# Substitutions in a nanobody against an archaeal YcfA family protein

The site on this archaeal YcfA family protein posed a problem of mixed chemistry. Across a helix and neighbouring strands, hydrophobic side chains lay among arginine, lysine and glutamate. A binder had to cover the nonpolar surface without leaving charges or backbone groups cut off from water and short of a partner.

Target sequence: MWTALSKIPLLSALKVIKTLSAFGYEPIRRTGSHIHLLHPETKRLVTVQNHPGIAIGTLISILIQADIERKDFLSHLK

Starting nanobody (VHH): DVQLVESGGGLVQPGGSLRLSCAASGRTDDLILMGWFRQAPGKEREFIGAINLILGITYYAVSEKGRFTISRDNSKNTLYLQMNSLRPEDTAVYYCAAALEIRGDNIRRSFDYWGQGTLVTVSS

All structures and binding effects here were model predictions, and experiments might show otherwise. Residues are numbered sequentially along each chain, not by an antibody scheme, and CDR1, CDR2 and CDR3 are the nanobody's binding loops. Each trial was made from, and compared with, the current lead, meaning the best design so far.

## Trial 1: L55→F

As for L55→F, the nanobody was predicted to bind worse. Its L55, in CDR2, had rested against target I17, K18 and P27, where helix and strand meet. Phenylalanine could not be placed reliably, so it was only an inference that a broad, rigid ring suited this junction less well than leucine.

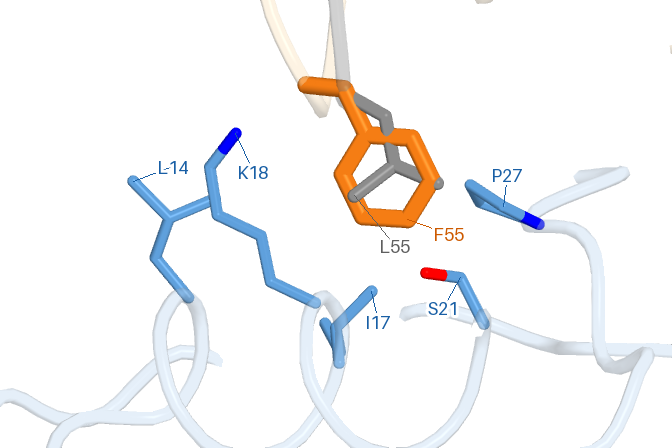
Binder L55→F beside target L14, I17, K18, S21 and P27, with the old side chain gray, the new one orange and target residues blue. The close-ups each come from a single predicted structure, whose polar contacts are dashed; the discussion ignores those that don't recur across predictions.

## Trial 2: I32→W

With I32→W, predicted binding weakened sharply. Binder I32, in CDR1, had lain along target strand residues P27, I28 and R29. The variant had no dependable pose, and the large indole may simply have needed more room than the strand allowed.

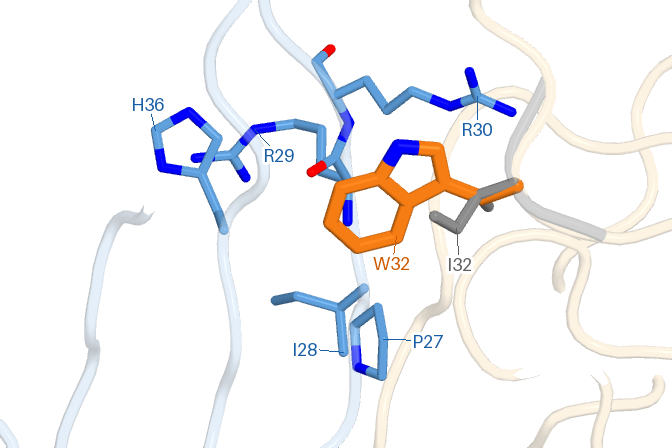
Binder I32→W, laid onto the earlier design's pose, with target P27, I28, R29, R30 and H36.

## Trial 3: I32→F

The short version for I32→F was a prediction of much worse binding. Isoleucine's fit against target P27, I28 and R29 again gave way to an uncertain arrangement. Even the smaller aromatic ring appeared to be too bulky.

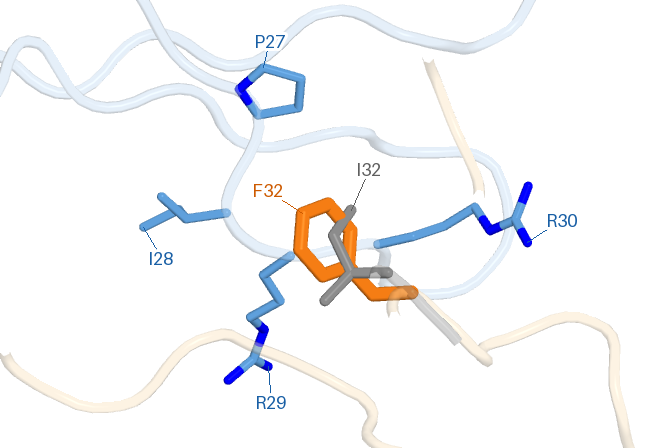
Binder I32→F with target P27, I28, R29 and R30.

## Trial 4: N52→F

In the modelled complex, the N52→F variant bound less favorably than the current lead. Binder N52, in CDR2, had hydrogen-bonded to the backbone of target P27. A phenyl ring offers no comparable polar group, a plausible cost, although the variant's own contacts could not be trusted.

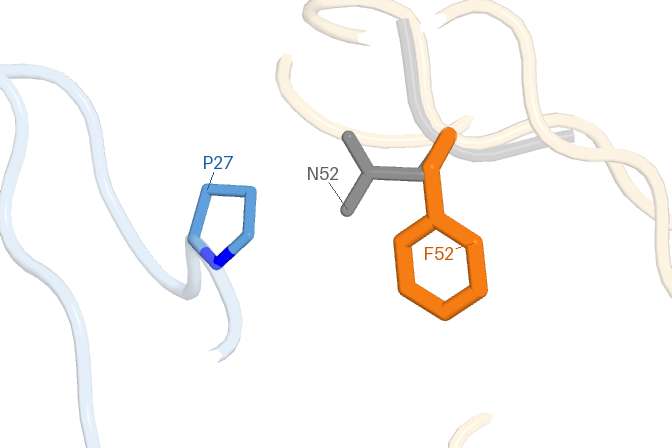
Binder N52→F beside target P27.

## Trial 5: D29→E

The computed effect of D29→E was about neutral for binding, and the starting design remained the current lead. Both residues at this CDR1 position made a backbone hydrogen bond to target R30. Lengthening the side chain preserved that bond and the negative charge, which probably explained the similar result.

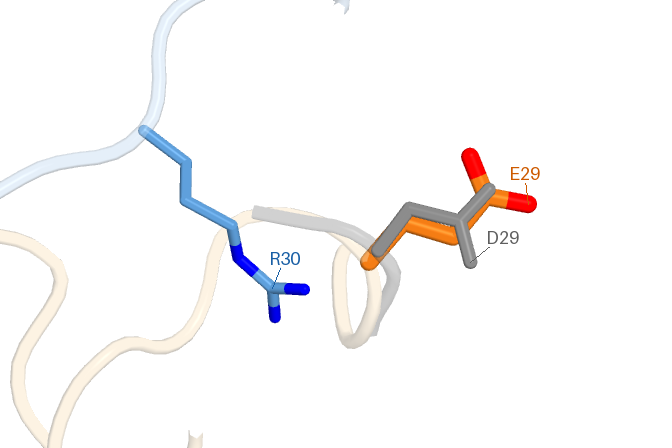
Binder D29→E beside target R30.

## Trial 6: I57→R

The predicted effect of I57→R on affinity was beneficial, and this variant became the current lead. Binder I57, in CDR2, had made no consistent contact. Arginine grazed target S21, and binder L55 now also settled against that serine. A polar, flexible side chain may have suited this edge of the interface, though such light contact explained little by itself.

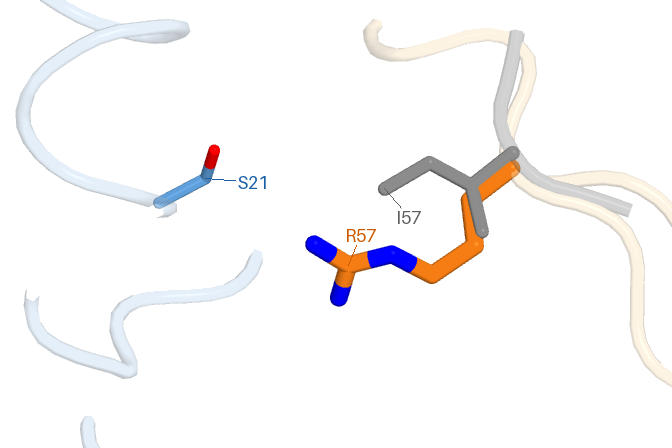
Binder I57→R beside target S21.

## Trial 7: R57→N and E101→R

As for R57→N with E101→R, the nanobody ended up with worse predicted binding. Asparagine lost the faint contact with target S21. In CDR3, binder E101 had leaned on target R29, and arginine kept that contact but brought two positive charges together. Repulsion was a reasonable suspect, but the substitutions were not tested separately.

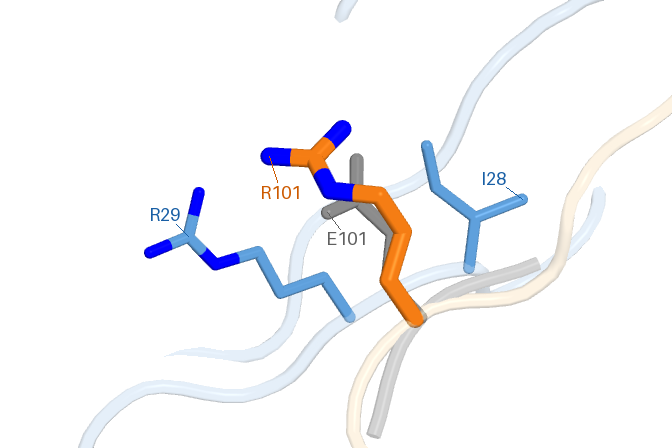
Binder E101→R with target I28 and R29.

## Trial 8: I32→M

With I32→M, modelled binding weakened. Methionine still met target P27, I28 and R29, but binder I54 came away from target I17 and R30. The longer, unbranched chain may have shifted how the loops sat, preserving local contacts at the expense of others.

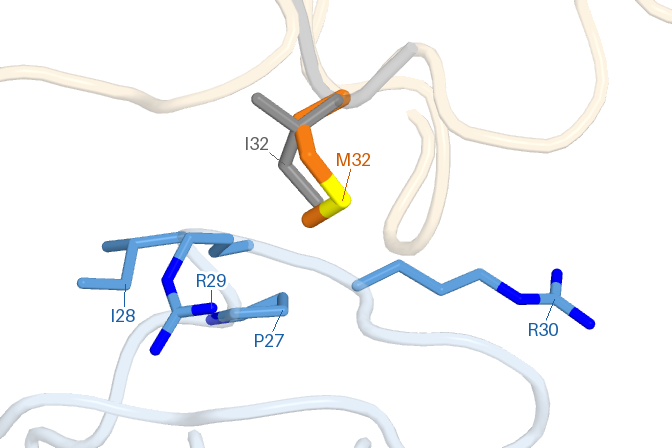
Binder I32→M with target P27, I28, R29 and R30.

## Trial 9: I54→L and R57→F

In short, I54→L with R57→F was expected to bind worse. At CDR2 position 54, leucine retained target I17 and P27 but exchanged R30 for I35. Binder F57 only skimmed target S21, as arginine had, while binder L55 lost its packing against target K18 and S21. A looser hold on the helix could have been responsible, through either substitution or both.

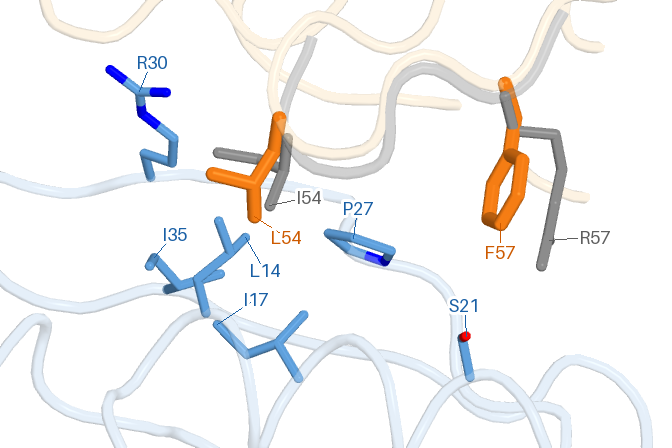
Binder I54→L and R57→F with target L14, I17, S21, P27, R30 and I35.

## Trial 10: I32→L

In the computed complex, the I32→L variant bound less favorably than the current lead. Leucine reached target P27 and I28 but no longer R29. Binder I54 gained target I35, yet binder N52 lost its hydrogen bond, and binder L55 and I102 stopped packing against target S21 and I28, respectively. Because leucine and isoleucine are isomers, the position of the branch seemed to matter as well as size.

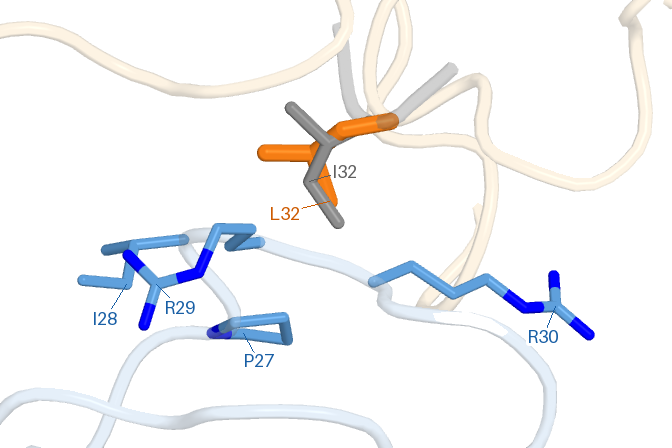
Binder I32→L with target P27, I28, R29 and R30.

## Trial 11: I32→F

Now tried alongside binder R57, I32→F was predicted to be strongly unfavorable for binding. No credible placement replaced isoleucine's contacts with target P27, I28 and R29. The arginine in CDR2 had apparently done nothing to make room for a ring.

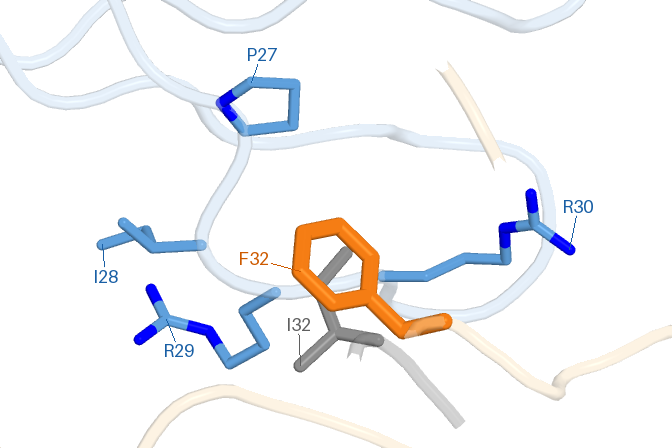
Binder I32→F near target P27, I28, R29 and R30.

## Trial 12: N52→L

The expected effect of N52→L on affinity was detrimental. Leucine is closer to asparagine in size than phenylalanine is, but its side chain cannot hydrogen-bond to the backbone of target P27 either. Its placement was uncertain, but the two results together suggested that lost polarity mattered more than bulk.

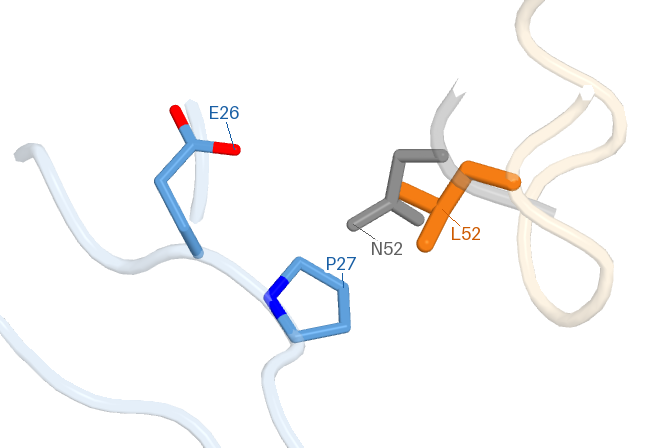
Binder N52→L with target E26 and P27.

## Trial 13: N52→E and D112→V

As for N52→E with D112→V, predicted binding ended up better, and both entered the current lead. Binder E52 rested against target P27 in place of the old hydrogen bond, while CDR3 position 112 had no lasting target contact before or after. Binder D30 gained a hydrogen bond to the backbone of target G32, and binder I54 reached target I35. Meanwhile, binder I32 released target P27, and binder L55 released target S21.

The asparagine hydrogen bond was therefore dispensable in this combination. Glutamate may have worked by offering methylene groups for packing while keeping a polar tip, but neither substitution could be credited alone.

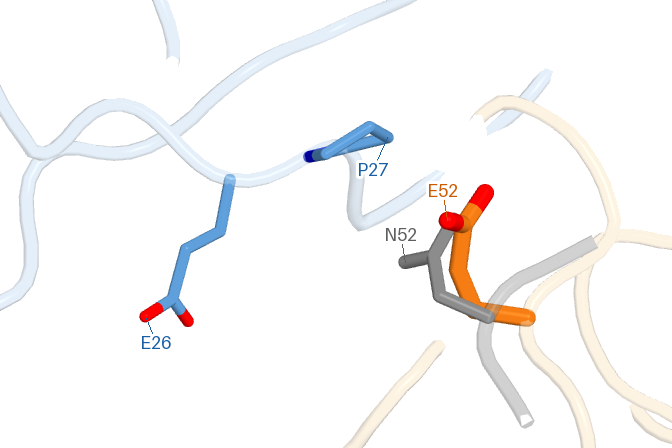
Binder N52→E with target E26 and P27.

## Trial 14: L31→I and L55→E

With L31→I and L55→E, computed binding weakened greatly. Binder L31, in CDR1, had only brushed target R30, whereas binder L55 had covered target I17, K18 and P27. Neither replacement could be located with confidence. Burying a carboxylate against a largely nonpolar patch seemed the likelier problem, though L31→I may have contributed.

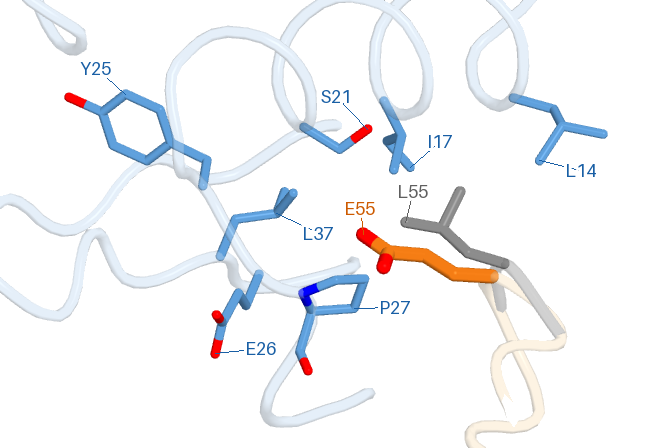
Binder L55→E, laid onto the earlier design's pose, with target L14, I17, S21, Y25, E26, P27 and L37.

## Trial 15: D29→F and L100→P

The prediction for D29→F with L100→P, in brief, was worse binding. Binder position 29 lost its backbone hydrogen bond to target R30, keeping only a glancing contact. In CDR3, L100 had lightly met target I28, R29 and R30, and proline no longer reached R30. The lost bond, the removal of a negative charge or proline's constraint on the loop could each have mattered.

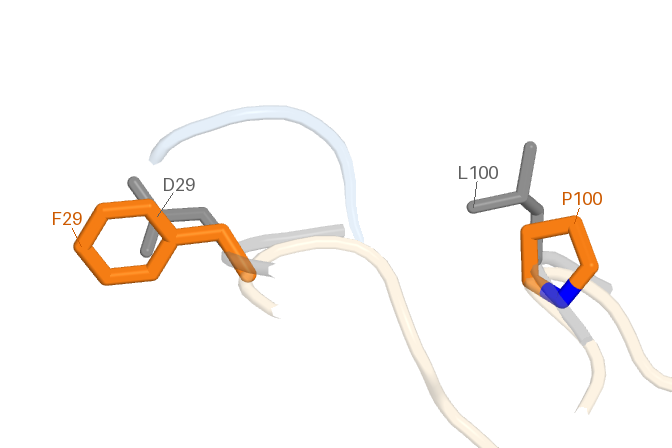
Binder D29→F and L100→P, with no target residue near enough to be drawn.

## Trial 16: G104→L

In the modelled complex, the G104→L variant bound more favorably than the current lead and replaced it. Binder G104, in CDR3, had made no stable contact, whereas leucine lay against target E26 and I28. The added side chain probably buried strand surface that glycine had left uncovered.

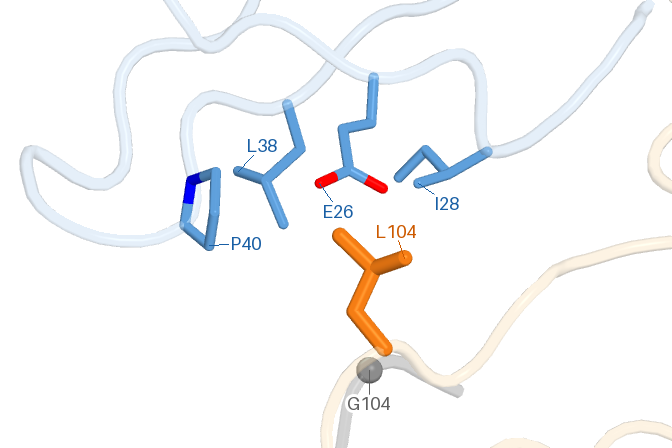
Binder G104→L with target E26, I28, L38 and P40.

## Trial 17: I32→W

In this newer background, I32→W was computed to be highly unfavorable for binding and was not kept. Binder I32 had still been seated against target I28 and R29, and tryptophan again yielded no trustworthy pose. The apparent size limit had outlasted the changes elsewhere.

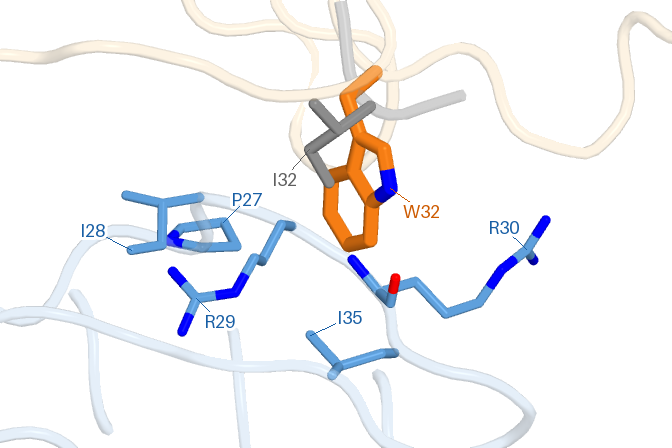
Binder I32→W with target P27, I28, R29, R30 and I35.

## The design with N52→E, I57→R, G104→L and D112→V

The best design overall came from trial 16. It ranked far above the start in predicted binding, and its interface was modelled with moderate confidence. In this complex, binder R57 formed a salt bridge with target E26, a pairing not seen when the arginine was introduced.

Final sequence: DVQLVESGGGLVQPGGSLRLSCAASGRTDDLILMGWFRQAPGKEREFIGAIELILGRTYYAVSEKGRFTISRDNSKNTLYLQMNSLRPEDTAVYYCAAALEIRLDNIRRSFVYWGQGTLVTVSS

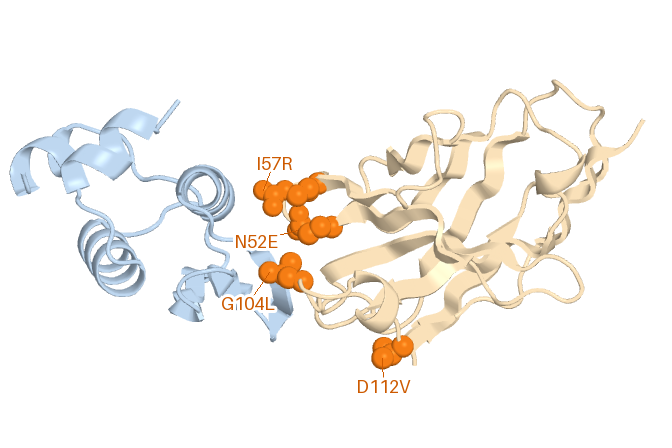
The whole final complex, with the target pale blue, the binder pale orange and side chains that differ from the start as orange spheres.

## What this target wanted from a binder

The predictions favored a core of branched aliphatic side chains. Binder I32 lay on the target strand, while binder I54 and L55 spanned target I17 and P27. Binder I102 both packed against target I28 and shared a backbone-to-backbone hydrogen bond with it, and binder L104 extended that cover toward target E26.

Around this core, the favored design had charged residues: binder R57 by target E26, binder E101 by target R29, and binder D29 and D30 hydrogen-bonded to target R30 and G32, respectively. Glutamate served about equally well at binder position 29. Binder position 52 appeared to prefer a polar side chain, although the gain with glutamate was never separated from D112→V.

The predictions argued most clearly against aromatic rings at binder position 32, where even leucine and methionine fell short. They also disfavored phenylalanine at binder position 55, and phenylalanine or leucine at 52. Paired substitutions gave less certain warnings against a negative charge at binder position 55, a positive charge facing target R29, and disturbing the backbone hydrogen bond to target R30.